Side chain swaps in a minibinder against ComK

The target is the competence protein ComK from Nosocomiicoccus, possibly a single domain of it. Its site is largely helical, with an aromatic stretch leading into a short loop and a group of basic side chains nearby.

Target sequence: MKGLPYFTRDVKYIEPIYDPTYMCQAVSDSGIVQYKKSSENWLNEYLTYFYATNLSAIRKHVQLNFNIHRMIPICVDLEYQFIMFPLNSNKNKNVYFINLAKVYRCIKRESGTTIEFICGDTLDVEISYNQCESQYVKATQIYDRYVKFRHFRRRYLSAETKKTMYNIN

The binder has 65 residues and three helices. Its starting sequence, which serves as the first lead, is: MKKELIKLIKEQNKIIEEKGIDLYDVLERIAELFVEVREKHPEIKDFYEIRARALEALIEELKKQ

Computed backbone of the complex, before any changes:
Amino acid sequence: MKGLPYFTRDVKYIEPIYDPTYMCQAVSDSGIVQYKKSSENWLNEYLTYFYATNLSAIRKHVQLNFNIHRMIPICVDLEYQFIMFPLNSNKNKNVYFINLAKVYRCIKRESGTTIEFICGDTLDVEISYNQCESQYVKATQIYDRYVKFRHFRRRYLSAETKKTMYNIN
Amino acid sequence: MKKELIKLIKEQNKIIEEKGIDLYDVLERIAELFVEVREKHPEIKDFYEIRARALEALIEELKKQ
């Protein structure tokens, strides 16, 4: 896996950046990785590489099961609460993605929002508090529903379902 | 192998939609198939190839349903 320009499950967020070469970057406690294409493209390639799926499939599942049709939280790996929820939407698909597993809370500011992470780090965005909080709430609701589905299914399926995809990260 | 994996994922998505299959049932099954491919073919080191073989097997299973 060395040399691949991918983030890992420890990512806190992917943010758009203003750079002549890179469109976005993934920030974790262990460092920063930058990417030459949009954050959506990067997440889609991540899903392809690690999970043999894509954004289209995950979004459709959320739409069908939760009746959510815009700025859909992306459930990457339920076992780790690895849900990447977008804060905004734009034409170039280069948006903020936040890892639900790492968020402590959203804090309202006069001209935007501060996202506070469990580690104590913060991210300031010029996106309204209502929009950030709405997205955070969507992600938590999806997580809760999926955890309940997994609990129900495990009572009827073998324990060997815990031997899921080996993550190389 | 990346182009082949992308093609197979599109085929998977089509079958899931046509048959009304739950995505997470598919993802659980593909995870089992990843392990099986690695056990059967320890000589394969290319992560894309492992995924493609597992997905080919999954697609055959889905078509029989």

Each variant is made from the current lead and compared with it, and swaps always name binder residues. All structures and binding effects here are computed estimates that would need confirming by experiment.

Leu27Ile, in the binder's second helix, is predicted to disfavor binding. Leucine rests against target Thr53, whereas isoleucine only grazes Thr53 and Tyr51. Moving the branch closer to the backbone may shorten the side chain's useful reach. The lead keeps leucine.

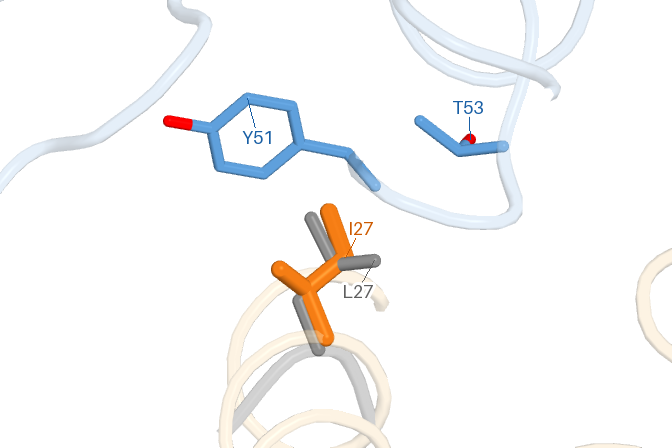
Leu27Ile near target Tyr51 and Thr53, with the old binder laid onto the new pose, the old side chain gray, the new one orange and target residues blue. In every panel, a dashed line is a polar contact in that particular model; the text goes by what most predictions agree on, which may be fewer bonds.

With Leu5Met and Glu28Arg together, modelled binding appears greatly diminished. Leu5, in the first helix, lies against target Thr48, while Glu28, in the second, has no steady partner. The variant cannot be placed reliably on the target, so its contacts offer no explanation, and neither swap is kept.

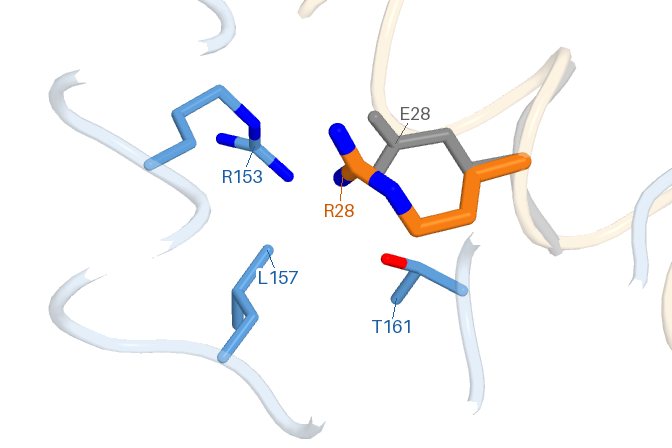
Glu28Arg superimposed on the earlier pose, near target Arg153, Leu157 and Thr161.

For Leu5Arg with Ala31Asp, predicted affinity falls sharply, and no dependable pose emerges. One swap puts a charge beside target Thr48. The other puts one at a second-helix position without steady target contact, where it might disturb the binder's own packing. The lead is unchanged.

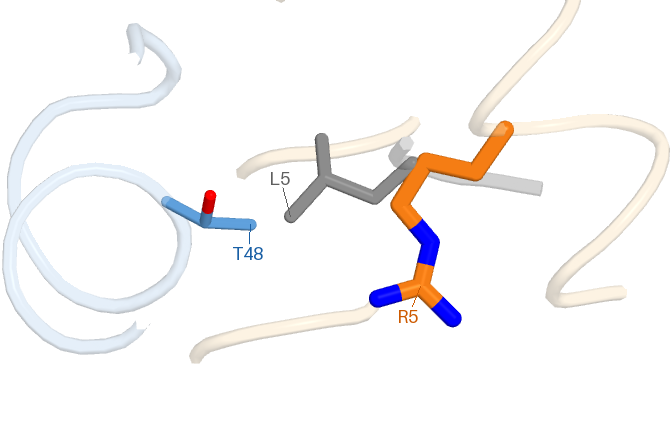
Leu5Arg superimposed on the earlier pose, beside target Thr48.

The Glu28Arg form alone is predicted to perform far worse than the current lead, again without a reliable pose. This swap is therefore damaging even without Leu5Met. Although Glu28 has no steady partner here, target Arg153 is nearby, so reversing the charge plausibly brings repulsion.

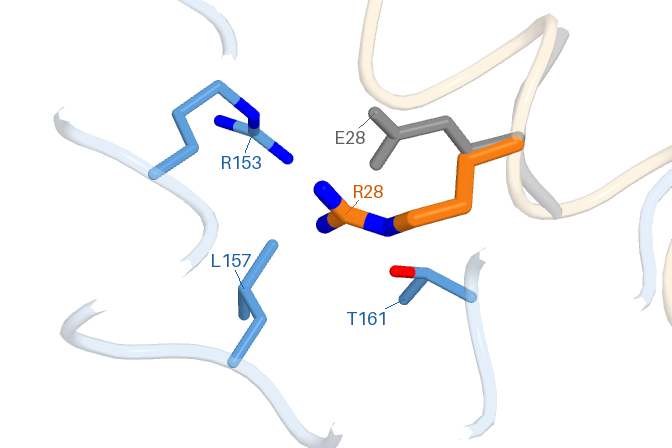
Glu28Arg alone on the earlier pose, with target Arg153, Leu157 and Thr161.

The computed effect of Ile9Val with Asn13Phe is strongly unfavorable. In the lead's first helix, Ile9 nestles among target Thr48, Ala52, Thr53 and Asn54, and Asn13 hydrogen-bonds to that same Asn54. Valine offers less surface and phenylalanine cannot make the bond, but the variant's placement is uncertain and either swap could be responsible.

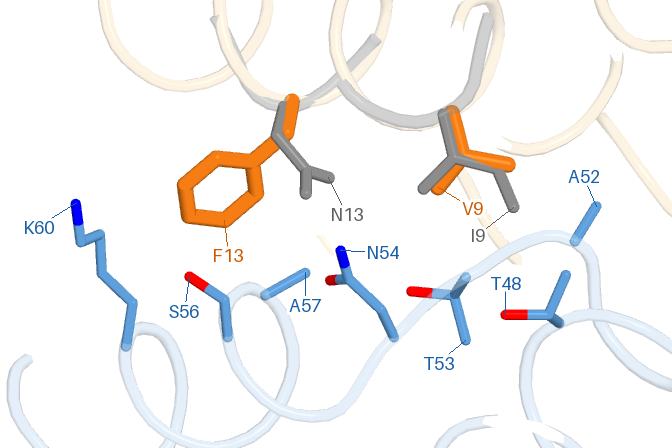
Ile9Val and Asn13Phe on the earlier pose, around target Thr48, Ala52, Thr53 and Asn54.

Asp22Glu with Phe34Tyr is expected to bind much more loosely than the current lead. Asp22, in the loop before the second helix, hydrogen-bonds to target His61, and Phe34, within that helix, touches target Ala52. A longer acid or an added hydroxyl may fit poorly, though there is no trustworthy pose to check.

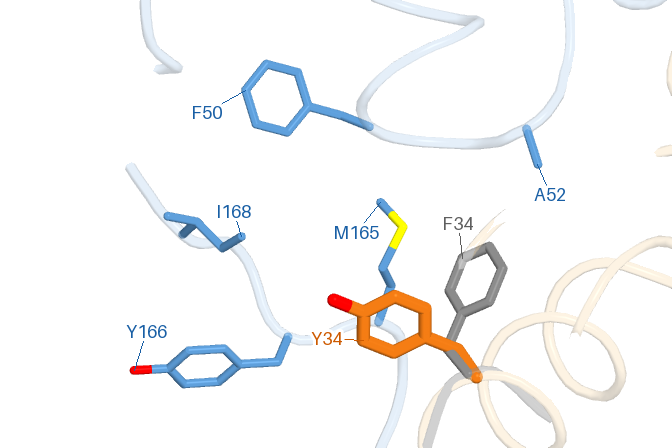
Phe34Tyr on the earlier pose, near target Phe50, Ala52 and Tyr166.

Asp22Asn with Leu27Pro strongly disfavors binding in the prediction, leaving no settled pose. Asparagine removes the charge next to target His61. Proline replaces the leucine on target Thr53 and, lacking a backbone amide hydrogen, may distort the second helix. Both swaps are dropped.

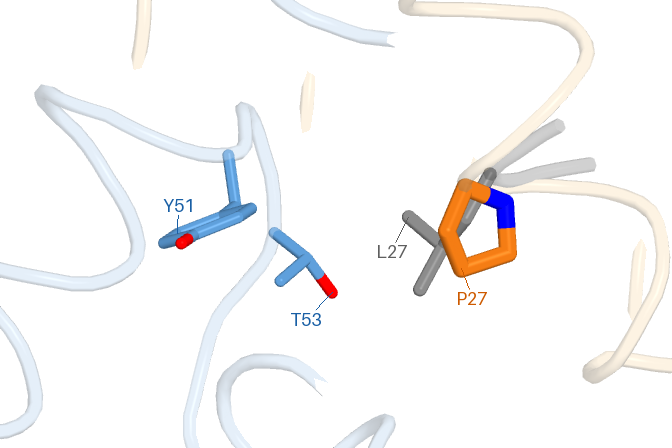
Leu27Pro on the earlier pose, beside target Tyr51 and Thr53.

In the presence of Leu5His and Arg51Tyr, computed binding appears much weaker. The lead's Leu5 meets target Thr48, and its third-helix Arg51 hydrogen-bonds to the backbone of target Phe50. Rigid rings may reproduce neither contact, but the new arrangement is unresolved. The starting design remains the lead.

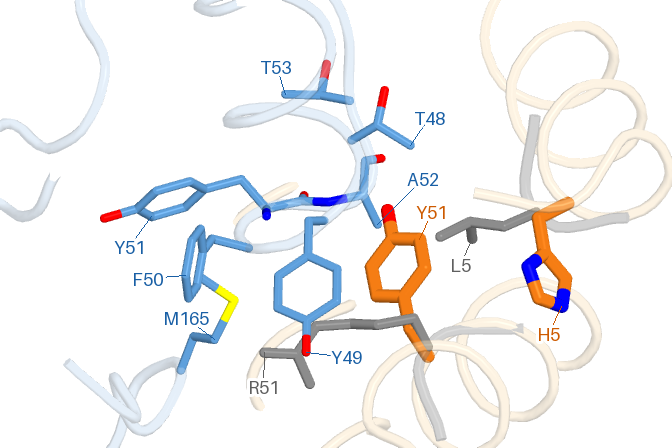
Arg51Tyr and Leu5His on the earlier pose, near target Thr48, Tyr49 and Phe50.

For Leu27Ile with Phe47Glu, predicted affinity rises. Phe47, in the third helix, lies against target Tyr49 and Phe50, and glutamate retains only the Tyr49 contact. Ile27 again just brushes target Tyr51 and Thr53. Elsewhere, binder Glu17 gains packing against target Lys60, and binder Arg51 against target Tyr49. Since Leu27Ile alone is unfavorable, Phe47Glu probably supplies the gain in this pairing, perhaps by letting the binder settle differently. Both swaps enter the current lead.

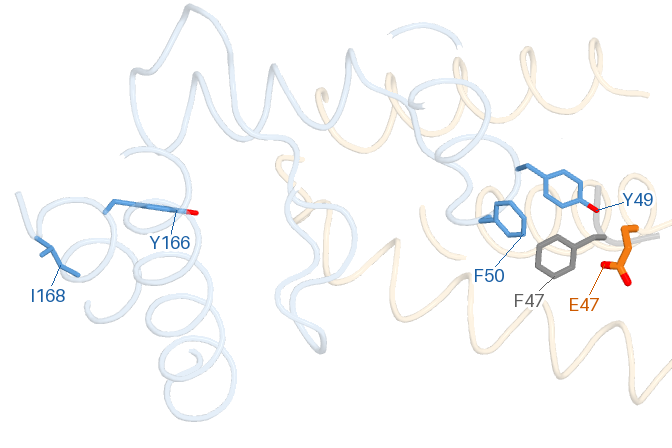
Phe47Glu with target Tyr49, Phe50, Tyr166 and Ile168.

The form carrying Asn13Lys and Ile27Leu is predicted to perform far worse than the current lead and has no reliable placement. Lysine replaces the amide bonded to target Asn54, while leucine returns beside target Thr53. Leucine is tolerated in the starting design, which casts suspicion on lysine without isolating it.

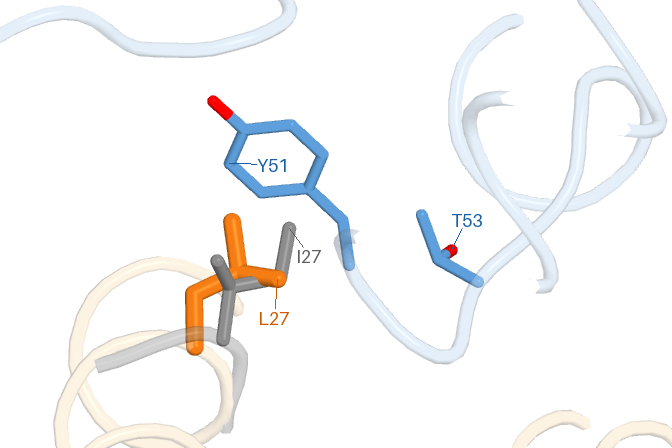
Ile27Leu on the earlier pose, beside target Tyr51 and Thr53.

Leu23Ile with Tyr24Ser has a strongly unfavorable computed effect. At the start of the second helix, Leu23 sits against target Ala57, Ile58 and His61. Binder Tyr24 contacts target His61, Cys75, Tyr146 and Arg150, and hydrogen-bonds to the Cys75 backbone. Serine is probably too small to span these partners, though isoleucine may also matter. No convincing pose remains.

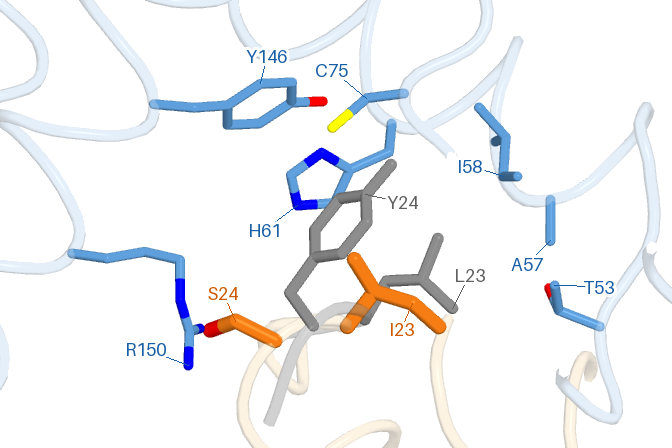
Leu23Ile and Tyr24Ser on the earlier pose, among target Ile58, His61, Cys75 and Tyr146.

Ile9Lys with Ile30Trp is expected to bind far more loosely than the current lead. Ile9 covers target Thr48, Ala52 and Thr53, and binder Ile30 meets the same Ala52 from the second helix. A charge or a bulky ring could disrupt this shared packing, but the variant's contacts cannot be assigned.

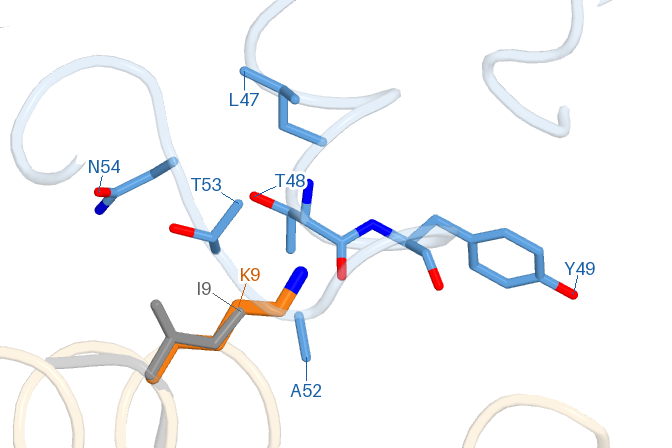
Ile9Lys on the earlier pose, near target Thr48, Ala52 and Thr53.

Phe34Trp, in the second helix, is predicted to favor binding. In the current lead, phenylalanine only skims target Phe50 and Ala52, whereas tryptophan makes full contact with Phe50. The larger indole ring likely closes a gap to this aromatic partner. The swap is carried forward.

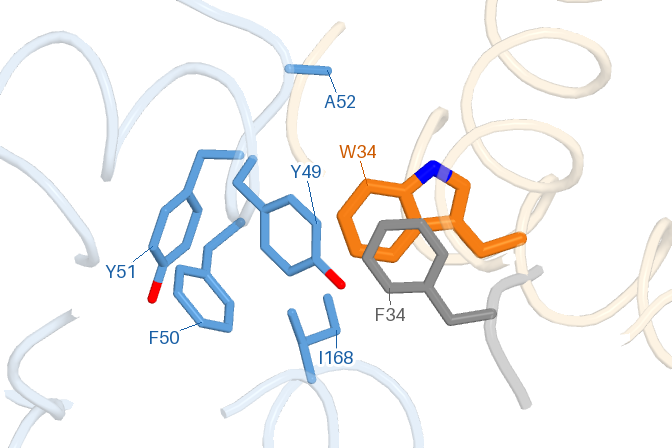
Phe34Trp with target Tyr49, Phe50, Tyr51 and Ala52.

With Gln12Asn and Glu32Asn, modelled binding appears diminished. Gln12, in the first helix, hydrogen-bonds to the backbone of target Ala52, which asparagine, one methylene shorter, hardly reaches. Position 32, in the second helix, has no steady target contact either way. The lost bond is the likelier cause, and neither swap is kept.

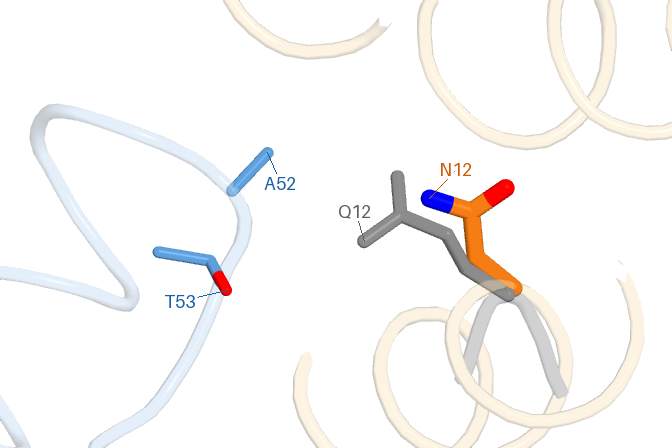
Gln12Asn beside target Ala52 and Thr53.

For Lys2Glu with Glu28Trp, predicted affinity drops steeply. Near the binder's amino terminus, a salt bridge to target Glu45 gives way to two neighboring negative charges. Glu28, which in this lead pairs with target Arg150, becomes a tryptophan with no steady partner. Binder Asp22 and Asp25 also lose their bridges to Arg150, and binder Tyr24 loses its packing against target Cys75. New contacts from Ile9 to target Asn54 and from Asp22 to target Arg153 apparently do not compensate.

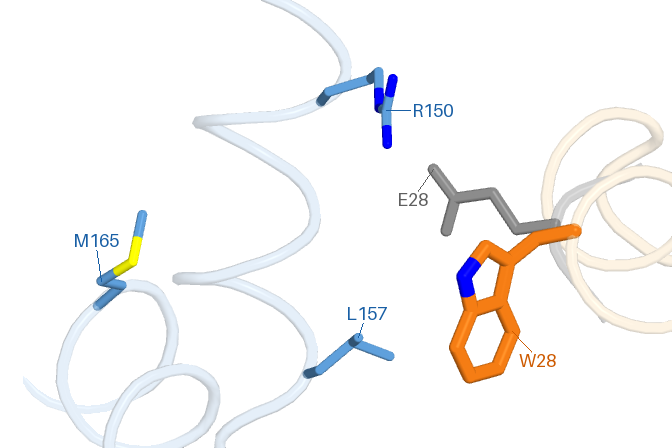
Glu28Trp with target Arg150, Leu157 and Met165.

The form with Leu5Ile and Ala57Ile is predicted to perform better than the current lead. Ile5 touches target Thr48 more lightly than leucine does, and binder position 57, in the third helix, has no steady target contact before or after. Binder Asp22 gains packing against target Arg153, while binder Lys2 loses its bridge to target Glu45. These contacts do not readily explain the gain. Both swaps join the lead.

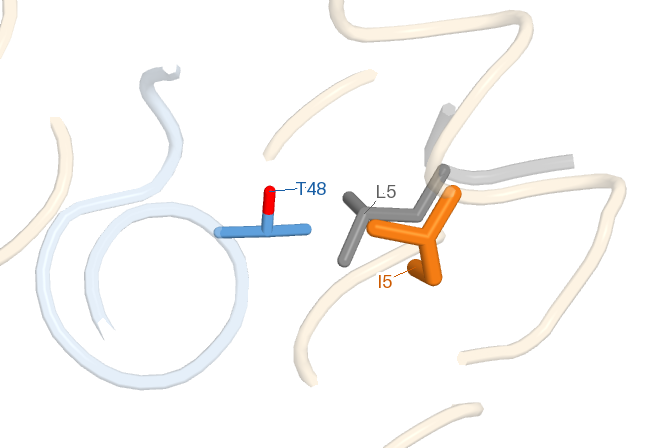
Leu5Ile beside target Thr48.

The computed effect of Tyr24Ser alone is strongly unfavorable, and the binder no longer has a credible pose. Removing the ring that contacts target His61, Cys75, Tyr146 and Arg150 is thus costly even without Leu23Ile. Serine retains a hydroxyl but probably cannot carry it as far as the Cys75 backbone.

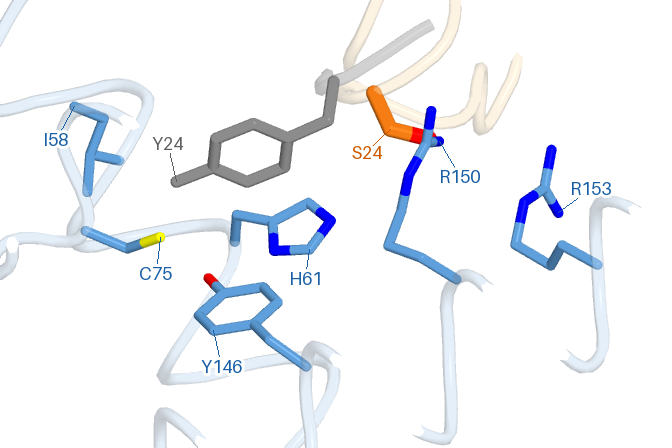
Tyr24Ser on the earlier pose, among target His61, Cys75, Tyr146 and Arg150.

The best design of the series carries Leu5Ile, Leu27Ile, Phe34Trp, Phe47Glu and Ala57Ile. It is predicted to bind far better than the start, with a confidently modelled interface.

Final sequence: MKKEIIKLIKEQNKIIEEKGIDLYDVIERIAELWVEVREKHPEIKDEYEIRARALEILIEELKKQ

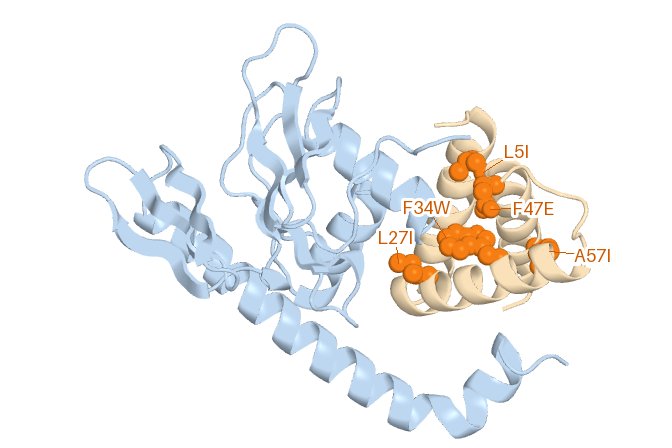
The final complex, with the target pale blue, the binder pale orange and side chains that differ from the start as orange spheres.

The predictions favor a binder with aromatic side chains at two places: Tyr24 among target His61, Cys75 and Tyr146, and Trp34 against target Phe50. Single swaps support both. Aliphatic binder residues Ile9, Leu23, Ile27 and Ile30 cover the target surface from Thr48 to His61. Polar side chains of suitable length complete this face, with Gln12 bonding to the target's Ala52 backbone, Asn13 to its Asn54 and Arg51 to its Tyr49 backbone. Binder Glu47 is favored alongside Ile27, and Ile5 alongside Ile57.

The predictions also favor acids facing the target's basic residues, with binder Glu17 at target Lys60 and binder Asp22, Asp25 and Glu28 around target Arg150, Arg153 and Arg154. They argue most clearly against serine at binder position 24 and arginine at 28. On the less direct evidence of paired swaps, they also discourage shortening Gln12, replacing Ile9 or Asn13, and putting proline in the second helix.